The target is kinase-associated lipoprotein B from Exiguobacterium.

Target sequence: MNYIRFTYKTGKYFGRLFAERPQGLVVEVLAVEKHPTQGDLHQPNQVDVPLFHIRTALHQHEKITVSPSVVYAYDGEIPAYPDSLRQAFEKDVERLQNKNPQEDAFVRKCLENYKELETIYAKRWA

Starting binder, a nanobody numbered sequentially along its chain: QVQLVESGGALVQPGGSLRLSCAASGFEVSFGEMRWYRQAPGKEREWVAGISGILATIKYEDSVKGRFTISRDDARNTVYLQMNSLKPEDTAVYYCAKKSYDPSVEYGLYWGQGTQVTVSS

Here is the predicted structure of the unmutated complex.
């Protein structure tokens, strides 16, 4: 009943409102809805960038400040964080594989990031 | 365009060994969850083993632990099931499957056509 959905740096999350501040809403991460996109946040869908970032999802219980404009009430069930992270990861990988990585260098580079992300996430979703 | 083709099913004697192969196309086996299932005559299809991710995390159904080994060759995009110490109760059609989050995919699994394994004297 007191849950929210919010967006942070292309990732989407389930969480709860922690505090209201003049600069925005402080929200707490409870689960991952959608994994962040890979690469440069300021040059999306581009391979030819100075640094092709590996972008990780927020940790469970992490608190961040966001604009109220990206926060929505959510009246549903919240999955367990480890399961939510693995599902968000696997769903994005399937989506990228369906985009024909043989012909799309951006997709291939994203998939390379996901290989490393699996190693990073091994403890989070165990 | 996901395709799974099983091969290697045969008639073997109890105590024998057999290696099944699942050649995959349309995706990389190292990224997703690949599973073996089997269906004995008159029974429901049951999960046997799975291998998932770059780290190749492996799980087995209890009755096959120690006898069956799942593995994969990422370069050939192929998953294997090595079956040792075969018993008559292992007789079944064996299916390779890929987990999918596409809502149009029935039960969230792509299936191969199956390969028949028969264990009898």
């Amino acid at each position: 009943m007191n849950y929210i959905r919010f967006t942070y740096k292309t990732g989407k999350y389930f969480g709860r409102l922690f505090a209201e501040r003049p600069q925005g809403l402080v929200v707490e991460v409870l689960a991952v809805e959608k994994h962040p996109t890979q690469g440069d946040l300021h040059q999306p869908n581009q391979v030819d960038v100075p640094l092709f970032h590996i972008r990780t999802a927020l940790h469970q219980h992490e608190k961040i400040t966001v604009s109220p404009s990206v926060v929505y009430a959510y009246d549903g069930e919240i999955p367990a964080y480890p399961d939510s992270l693995r599902q968000a990861f696997e769903k994005d990988v399937e989506r990228l594989q369906n985009k024909n990585p043989q012909e799309d260098a951006f997709v291939r580079k994203c998939l390379e990031n996901y290989k490393e992300l699996e190693t990073i996430y091994a403890k989070r979703w165990a | 365009q996901v395709q799974l083709v099983e091969s290697g099913g045969a008639l073997v004697q109890p105590g024998g060994s057999l290696r099944l192969s699942c050649a995959a196309s349309g995706f990389e086996v190292s990224f997703g969850e690949m599973r073996w299932y089997r269906q004995a005559p008159g029974k429901e299809r049951e999960w046997v083993a799975g291998i998932s991710g770059i780290l190749a995390t492996i799980k087995y159904e209890d009755s096959v632990k120690g006898r069956f080994t799942i593995s994969r060759d990422d370069a050939r995009n192929t998953v294997y099931l090595q079956m040792n110490s075969l018993k008559p109760e292992d007789t079944a059609v064996y299916y390779c499957a890929k987990k999918s989050y596409d809502p149009s995919v029935e039960y969230g699994l792509y299936w191969g056509q199956g390969t028949q394994v028969t264990v009898s004297s």

Every structure and every effect on binding described here is a computer prediction, not a measurement.

## Mutant 1

Problem: The binder's serine 30, in CDR1, is swapped to glutamate. The starting design has no reliable placement on the target, so the serine's contacts are unknown. Does the mutant gain or lose predicted affinity?

Solution: It gains a great deal of predicted affinity and becomes the working design. Glu30 forms a salt bridge with the target's Lys115. A longer polar side chain that reaches this lysine probably helps settle the loop.

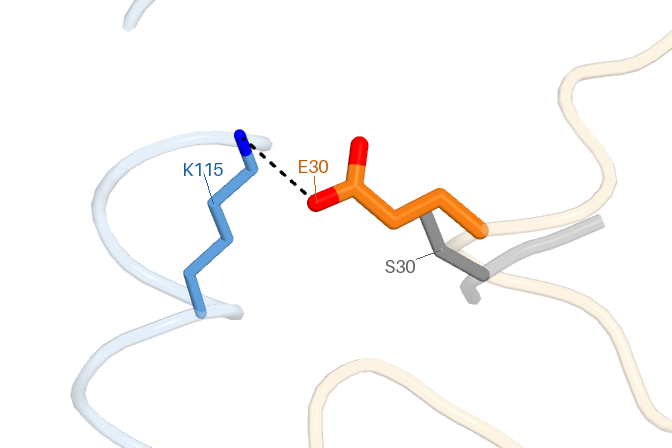
Serine 30 to glutamate beside the target's Lys115, with the old side chain gray, the new one orange and target residues blue. Each close-up shows one of several predicted models, with close polar atoms joined by dashes; the discussion ignores those that don't recur across predictions.

## Mutant 2

Problem: The binder's Glu33 lies near the target's Glu90. Its Ile54, in CDR2, rests against the target's Lys115 and Glu118, with a backbone hydrogen bond to the latter. Would you expect glutamate 33 to asparagine, with isoleucine 54 to valine, to loosen the binder's hold?

Solution: No, the predicted hold tightens, and both swaps are kept. Asn33 grazes Glu90, while Val54 retains the Lys115 contact and backbone bond. Relief of repulsion between two negative charges is a plausible reason, although neither swap is tested alone.

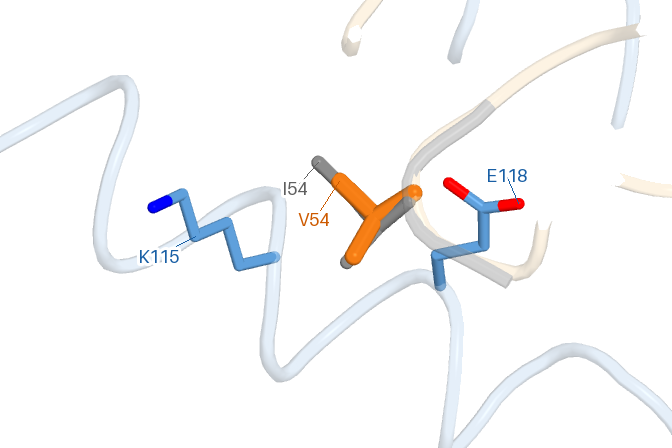
Isoleucine 54 to valine, with the target's Lys115 and Glu118.

## Mutant 3

Problem: The binder's Glu30 pairs with the target's Lys115, and its Ser52 brushes the target's Arg86 and Glu118. How do glutamate 30 to glutamine and serine 52 to glycine alter the interaction?

Solution: The modelled interaction is essentially unaltered, so neither swap is adopted. Gln30 touches Lys115 lightly, and Gly52 brushes only Glu118. The salt bridge appears dispensable here, perhaps because glutamine preserves glutamate's length and polarity.

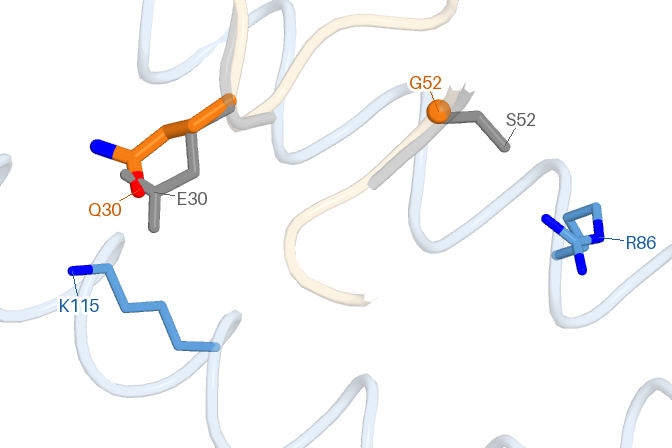
Glutamate 30 to glutamine and serine 52 to glycine, with the target's Arg86 and Lys115.

## Mutant 4

Problem: The binder's Glu28 forms a salt bridge with the target's Arg108 and meets its Gln97 through packing and a backbone hydrogen bond. Binder Val54 contacts target Lys115 and Glu118. Where does glutamate 28 to glycine, with valine 54 to isoleucine, stand against the working design?

Solution: It falls behind in predicted binding and is dropped. Gly28 keeps only the backbone bond, Ile54 matches valine's contacts, and the binder's Glu30 loses its salt bridge. Removing the acidic side chain may leave CDR1 poorly anchored.

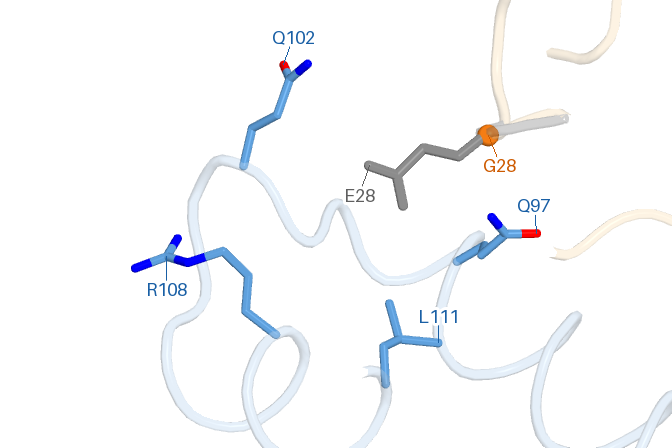
Glutamate 28 to glycine, with the target's Gln97 and Arg108.

## Mutant 5

Problem: The binder's Val54 leans on the target's Lys115 and makes a backbone bond to its Glu118. In CDR3, Asp102 scarcely reaches the target's Glu94. Is affinity predicted to rise or fall with valine 54 to histidine and aspartate 102 to tyrosine?

Solution: Computed affinity rises, and this becomes the working design. His54 keeps valine's contacts. Tyr102 lies against the target's Glu94 and Asn98, hydrogen bonding to Asn98. Replacing an acid near Glu94 with a neutral side chain may help, but the gain belongs to the pair.

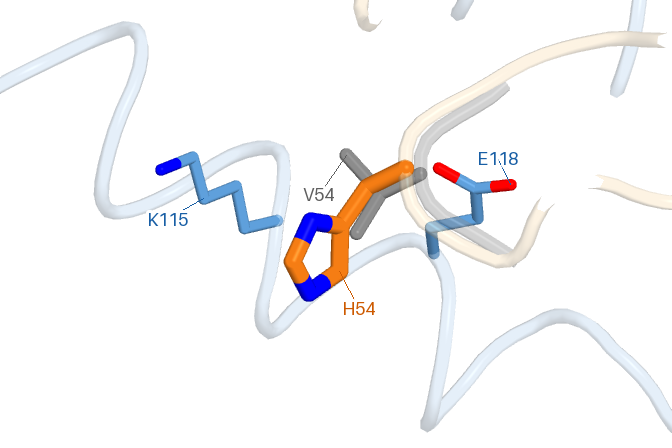
Valine 54 to histidine, with the target's Lys115 and Glu118.

## Mutant 6

Problem: The binder's Phe31 nestles among target Val93, Gln97, Leu111 and Lys115. Binder Tyr101 lies along target Gln87, Glu90 and Lys91, with a hydrogen bond to Glu90 and a backbone bond to Glu94. Would you expect phenylalanine 31 to tyrosine, with tyrosine 101 to alanine, to loosen the hold?

Solution: Yes, the predicted hold loosens greatly, and the swaps are dropped. The binder can no longer be placed reliably. Alanine cannot supply tyrosine's broad surface or hydroxyl, a likely cost, though the swap at 31 may contribute.

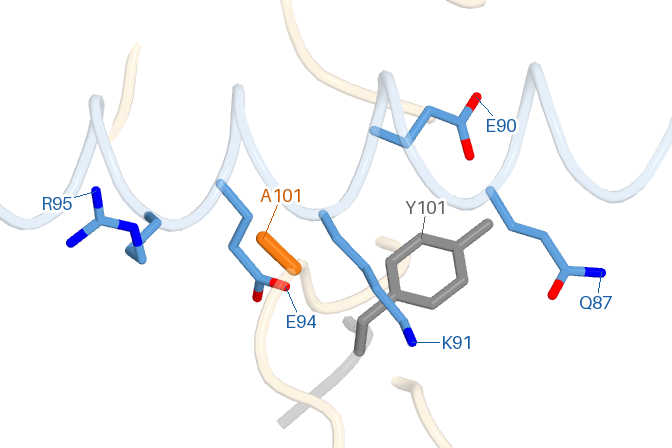
Tyrosine 101 to alanine, laid onto the working design's pose, with the target's Gln87, Glu90, Lys91 and Glu94.

## Mutant 7

Problem: The binder's Phe31 covers the target's patch around Val93 and Leu111, while binder His54 meets target Lys115 and Glu118. How do phenylalanine 31 to tyrosine and histidine 54 to valine alter the interaction?

Solution: The computed interaction is diminished, and the working design stands. Tyr31 keeps phenylalanine's partners, and Val54 even adds packing against Glu118, so the contacts do not explain the loss. The milder decline than in mutant 6 suggests that removing the binder's Tyr101 matters there.

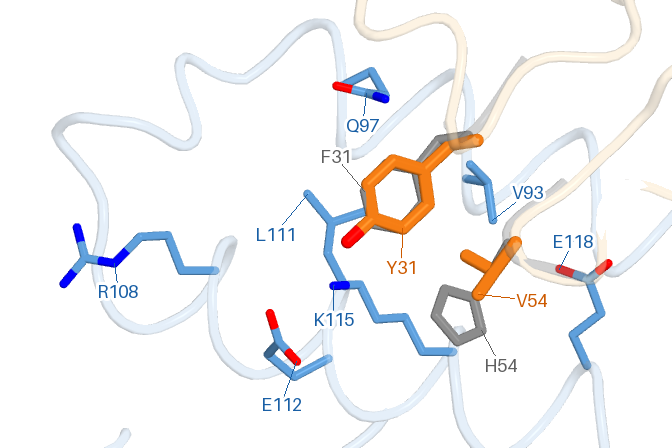
Phenylalanine 31 to tyrosine and histidine 54 to valine, with the target's Val93, Gln97, Leu111, Lys115 and Glu118.

## Mutant 8

Problem: The binder's Phe31 ring touches the target's Val93, Gln97, Leu111 and Lys115. Does swapping phenylalanine 31 to aspartate gain or lose predicted affinity?

Solution: It loses much of its predicted affinity and is set aside. No dependable bound arrangement emerges. This single swap shows the position's importance: a small charged group probably cannot cover the nonpolar patch and is costly to remove from water.

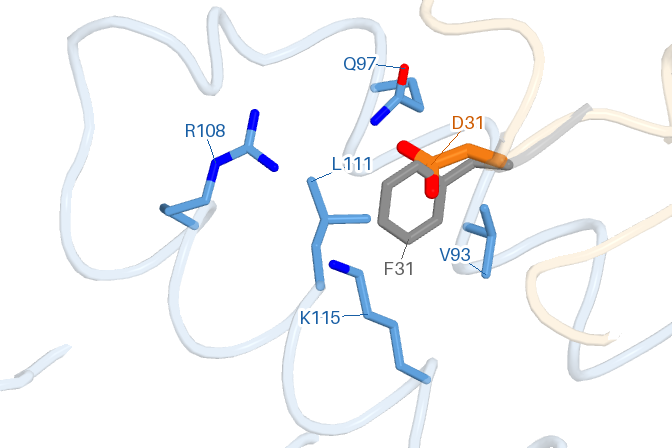
Phenylalanine 31 to aspartate, laid onto the working design's pose, with the target's Val93, Gln97, Leu111 and Lys115.

## Mutant 9

Problem: The binder's Glu28 engages target Gln97 and Arg108, and its His54 meets target Lys115 and Glu118. Where does glutamate 28 to tyrosine, with histidine 54 to tryptophan, stand against the working design?

Solution: It trails in modelled binding and is not kept. Tyr28 retains the backbone bond to Gln97, rests on the target's Pro101 and hydrogen bonds to its Gln102. Trp54 preserves histidine's contacts. The new loop contacts may not repay the lost Arg108 salt bridge, though tryptophan could also be responsible.

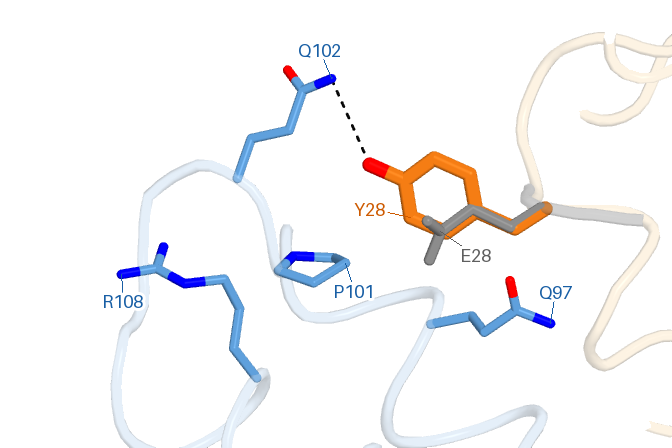
Glutamate 28 to tyrosine, with the target's Gln97, Pro101, Gln102 and Arg108.

## Mutant 10

Problem: The binder's His54 contacts target Lys115 and Glu118, and its Tyr102 contacts target Glu94 and Asn98. Would you expect histidine 54 to tryptophan, with tyrosine 102 to glutamine, to loosen the hold?

Solution: Yes, the modelled hold loosens, so neither swap is kept. Trp54 spreads onto the target's Phe89, Val93 and Tyr114, while Gln102 only skims tyrosine's partners. The binder's Glu28 also loses its contacts with target Gln97. The bulky tryptophan may shift the binder, gaining local contact at a cost elsewhere.

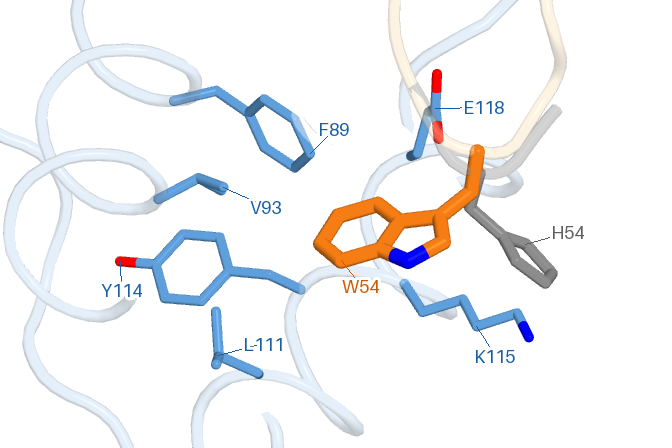
Histidine 54 to tryptophan, with the target's Phe89, Val93, Tyr114, Lys115 and Glu118.

## Mutant 11

Problem: The binder's Tyr102 rests against the target's Glu94 and Asn98, hydrogen bonding to the latter. How does tyrosine 102 to glutamine alone alter the interaction?

Solution: The predicted interaction is about the same, and the working design keeps tyrosine. Gln102 lies against Glu94 without engaging Asn98, so that hydrogen bond seems optional. This points to tryptophan, alone or in combination, as the liability in mutant 10.

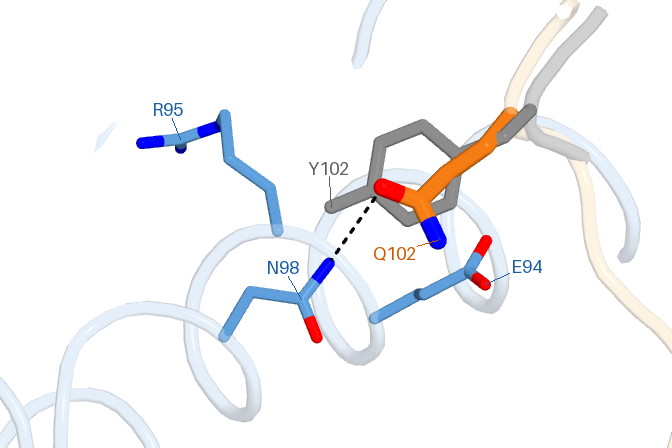
Tyrosine 102 to glutamine, with the target's Glu94, Arg95 and Asn98.

## Mutant 12

Problem: The binder's Glu30 pairs with target Lys115, and its His54 meets target Lys115 and Glu118. Is affinity predicted to rise or fall with glutamate 30 to valine and histidine 54 to tryptophan?

Solution: Computed affinity falls, and both swaps are dropped. Val30 finds no lasting partner. Trp54 again reaches the target's Phe89, Val93 and Tyr114, and the binder's Glu28 again parts from target Gln97. The repetition suggests that tryptophan disturbs the fit, though losing the polar residue at 30 may also count.

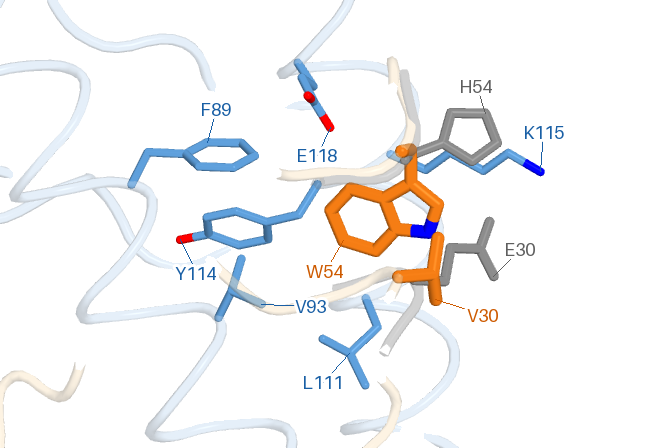
Histidine 54 to tryptophan and glutamate 30 to valine, with the target's Phe89, Val93, Tyr114, Lys115 and Glu118.

## Mutant 13

Problem: The binder's Phe31 covers the patch around target Val93 and Leu111, and its Gly53 grazes target Glu118. Where does phenylalanine 31 to asparagine, with glycine 53 to arginine, stand against the working design?

Solution: It is far behind in predicted binding and is discarded. Its placement is too uncertain to assign contacts. Losing the ring could suffice, as mutant 8 suggests, but arginine might also crowd a spot suited to glycine.

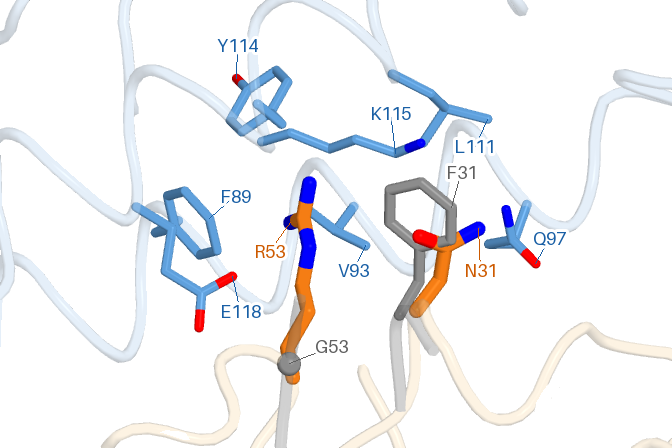
Phenylalanine 31 to asparagine and glycine 53 to arginine, laid onto the working design's pose, with the target's Val93, Leu111, Lys115 and Glu118.

## Mutant 14

Problem: The binder's Glu28 forms a salt bridge with target Arg108 and meets target Gln97 through packing and hydrogen bonds. Would you expect glutamate 28 to histidine to loosen the hold?

Solution: Yes, the computed hold loosens, so glutamate stays. His28 retains only the backbone bond to Gln97. This isolated swap suggests that glutamate's side chain contributes through its charge pairing with Arg108, its fit against Gln97, or both.

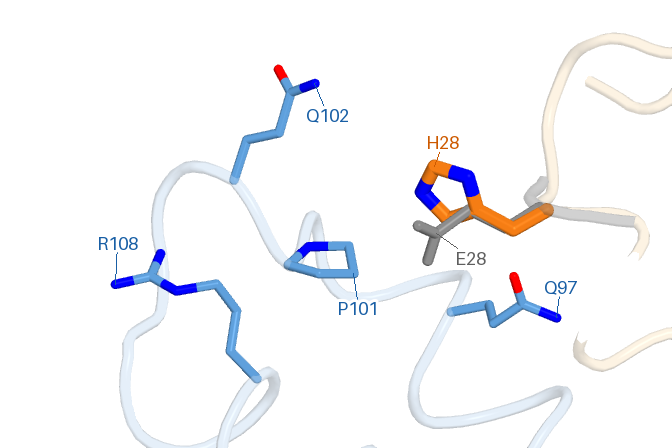
Glutamate 28 to histidine, with the target's Gln97 and Arg108.

## Mutant 15

Problem: The binder's His54 and Leu55 rest against target Lys115 and Glu118 respectively, and both make backbone bonds to Glu118. How do histidine 54 to valine and leucine 55 to glycine alter the interaction?

Solution: The modelled interaction is sharply diminished, and neither swap is adopted. Val54 keeps histidine's contacts, but Gly55 keeps only its backbone bond. The binder's Glu28 loses its salt bridge to target Arg108 and most contact with target Gln97. Lost leucine packing and a more flexible CDR2 may unsettle the wider interface.

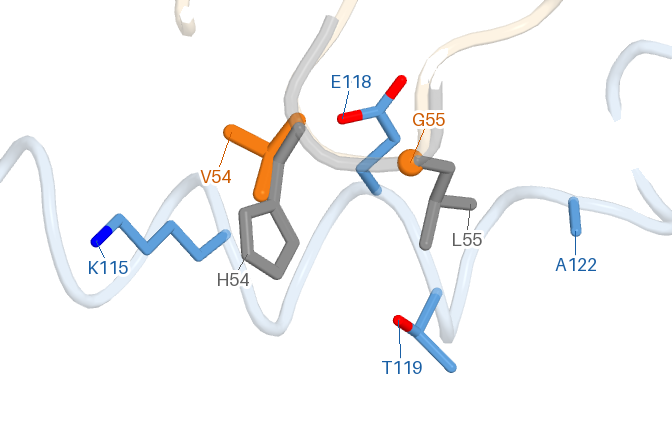
Histidine 54 to valine and leucine 55 to glycine, with the target's Lys115, Glu118, Thr119 and Ala122.

## Mutant 16

Problem: The binder's Glu28 engages target Gln97 and Arg108, while its Lys98, in CDR3, forms a salt bridge with target Glu94. Does glutamate 28 to threonine, with lysine 98 to histidine, gain or lose predicted affinity?

Solution: It loses a great deal of predicted affinity and is dropped. Thr28 merely brushes Gln97, and His98 hardly reaches Glu94. Removing both charge pairs probably explains the size of the loss, though each swap's share is unknown.

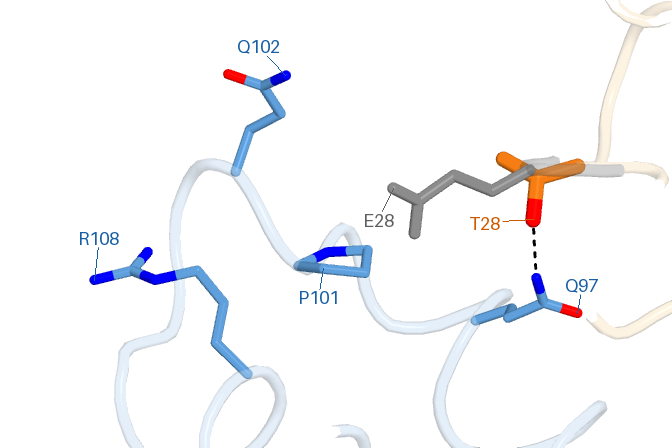
Glutamate 28 to threonine, with the target's Gln97 and Arg108.

## Mutant 17

Problem: The binder's His54 meets target Lys115 and Glu118, and its Tyr102 meets target Glu94 and Asn98. Where does histidine 54 to valine, with tyrosine 102 to proline, stand against the working design?

Solution: It is far behind in computed binding and is not kept. No trustworthy bound structure results. Valine at 54 allows a defined placement in other mutants, so proline is the likelier cause, perhaps because its rigid backbone distorts CDR3.

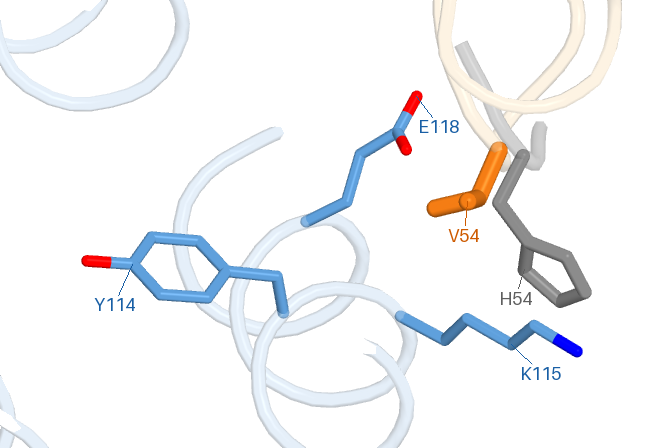
Histidine 54 to valine, laid onto the working design's pose, with the target's Tyr114, Lys115 and Glu118.

## What the predictions favor

The best design is mutant 5, far ahead of the start in predicted binding. It carries serine 30 to glutamate, glutamate 33 to asparagine, isoleucine 54 to histidine (by way of valine) and aspartate 102 to tyrosine.

Final sequence: QVQLVESGGALVQPGGSLRLSCAASGFEVEFGNMRWYRQAPGKEREWVAGISGHLATIKYEDSVKGRFTISRDDARNTVYLQMNSLKPEDTAVYYCAKKSYYPSVEYGLYWGQGTQVTVSS

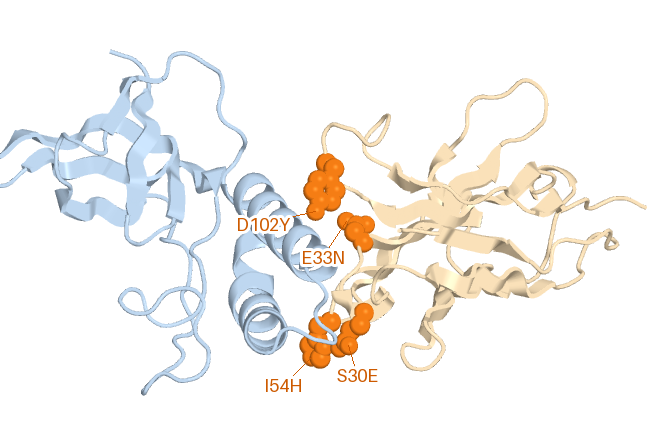
The whole final complex, with the target pale blue, the binder pale orange and side chains that differ from the start as orange spheres.

On this largely helical site, the predictions favor aromatic packing surrounded by complementary charges. The binder's Phe31 covers target Val93 and Leu111, and its Tyr101 lies along target Gln87, Glu90 and Lys91. Binder Glu28, Glu30 and Lys98 pair with target Arg108, Lys115 and Glu94 respectively. Binder Asn33 and Ser100 add hydrogen bonds to target Glu90 and Glu94. In CDR2, histidine at 54 and leucine at 55 are favored against target Lys115 and Glu118. Glutamine serves about as well as tyrosine at binder position 102 and appears tolerated at 30.

The predictions disfavor small polar residues at binder position 31 and replacing glutamate at 28. With less certainty, because the swaps come in pairs, they also argue against acids at 33 or 102, tryptophan at 54, glycine at 55, histidine at 98, alanine at 101 and proline at 102.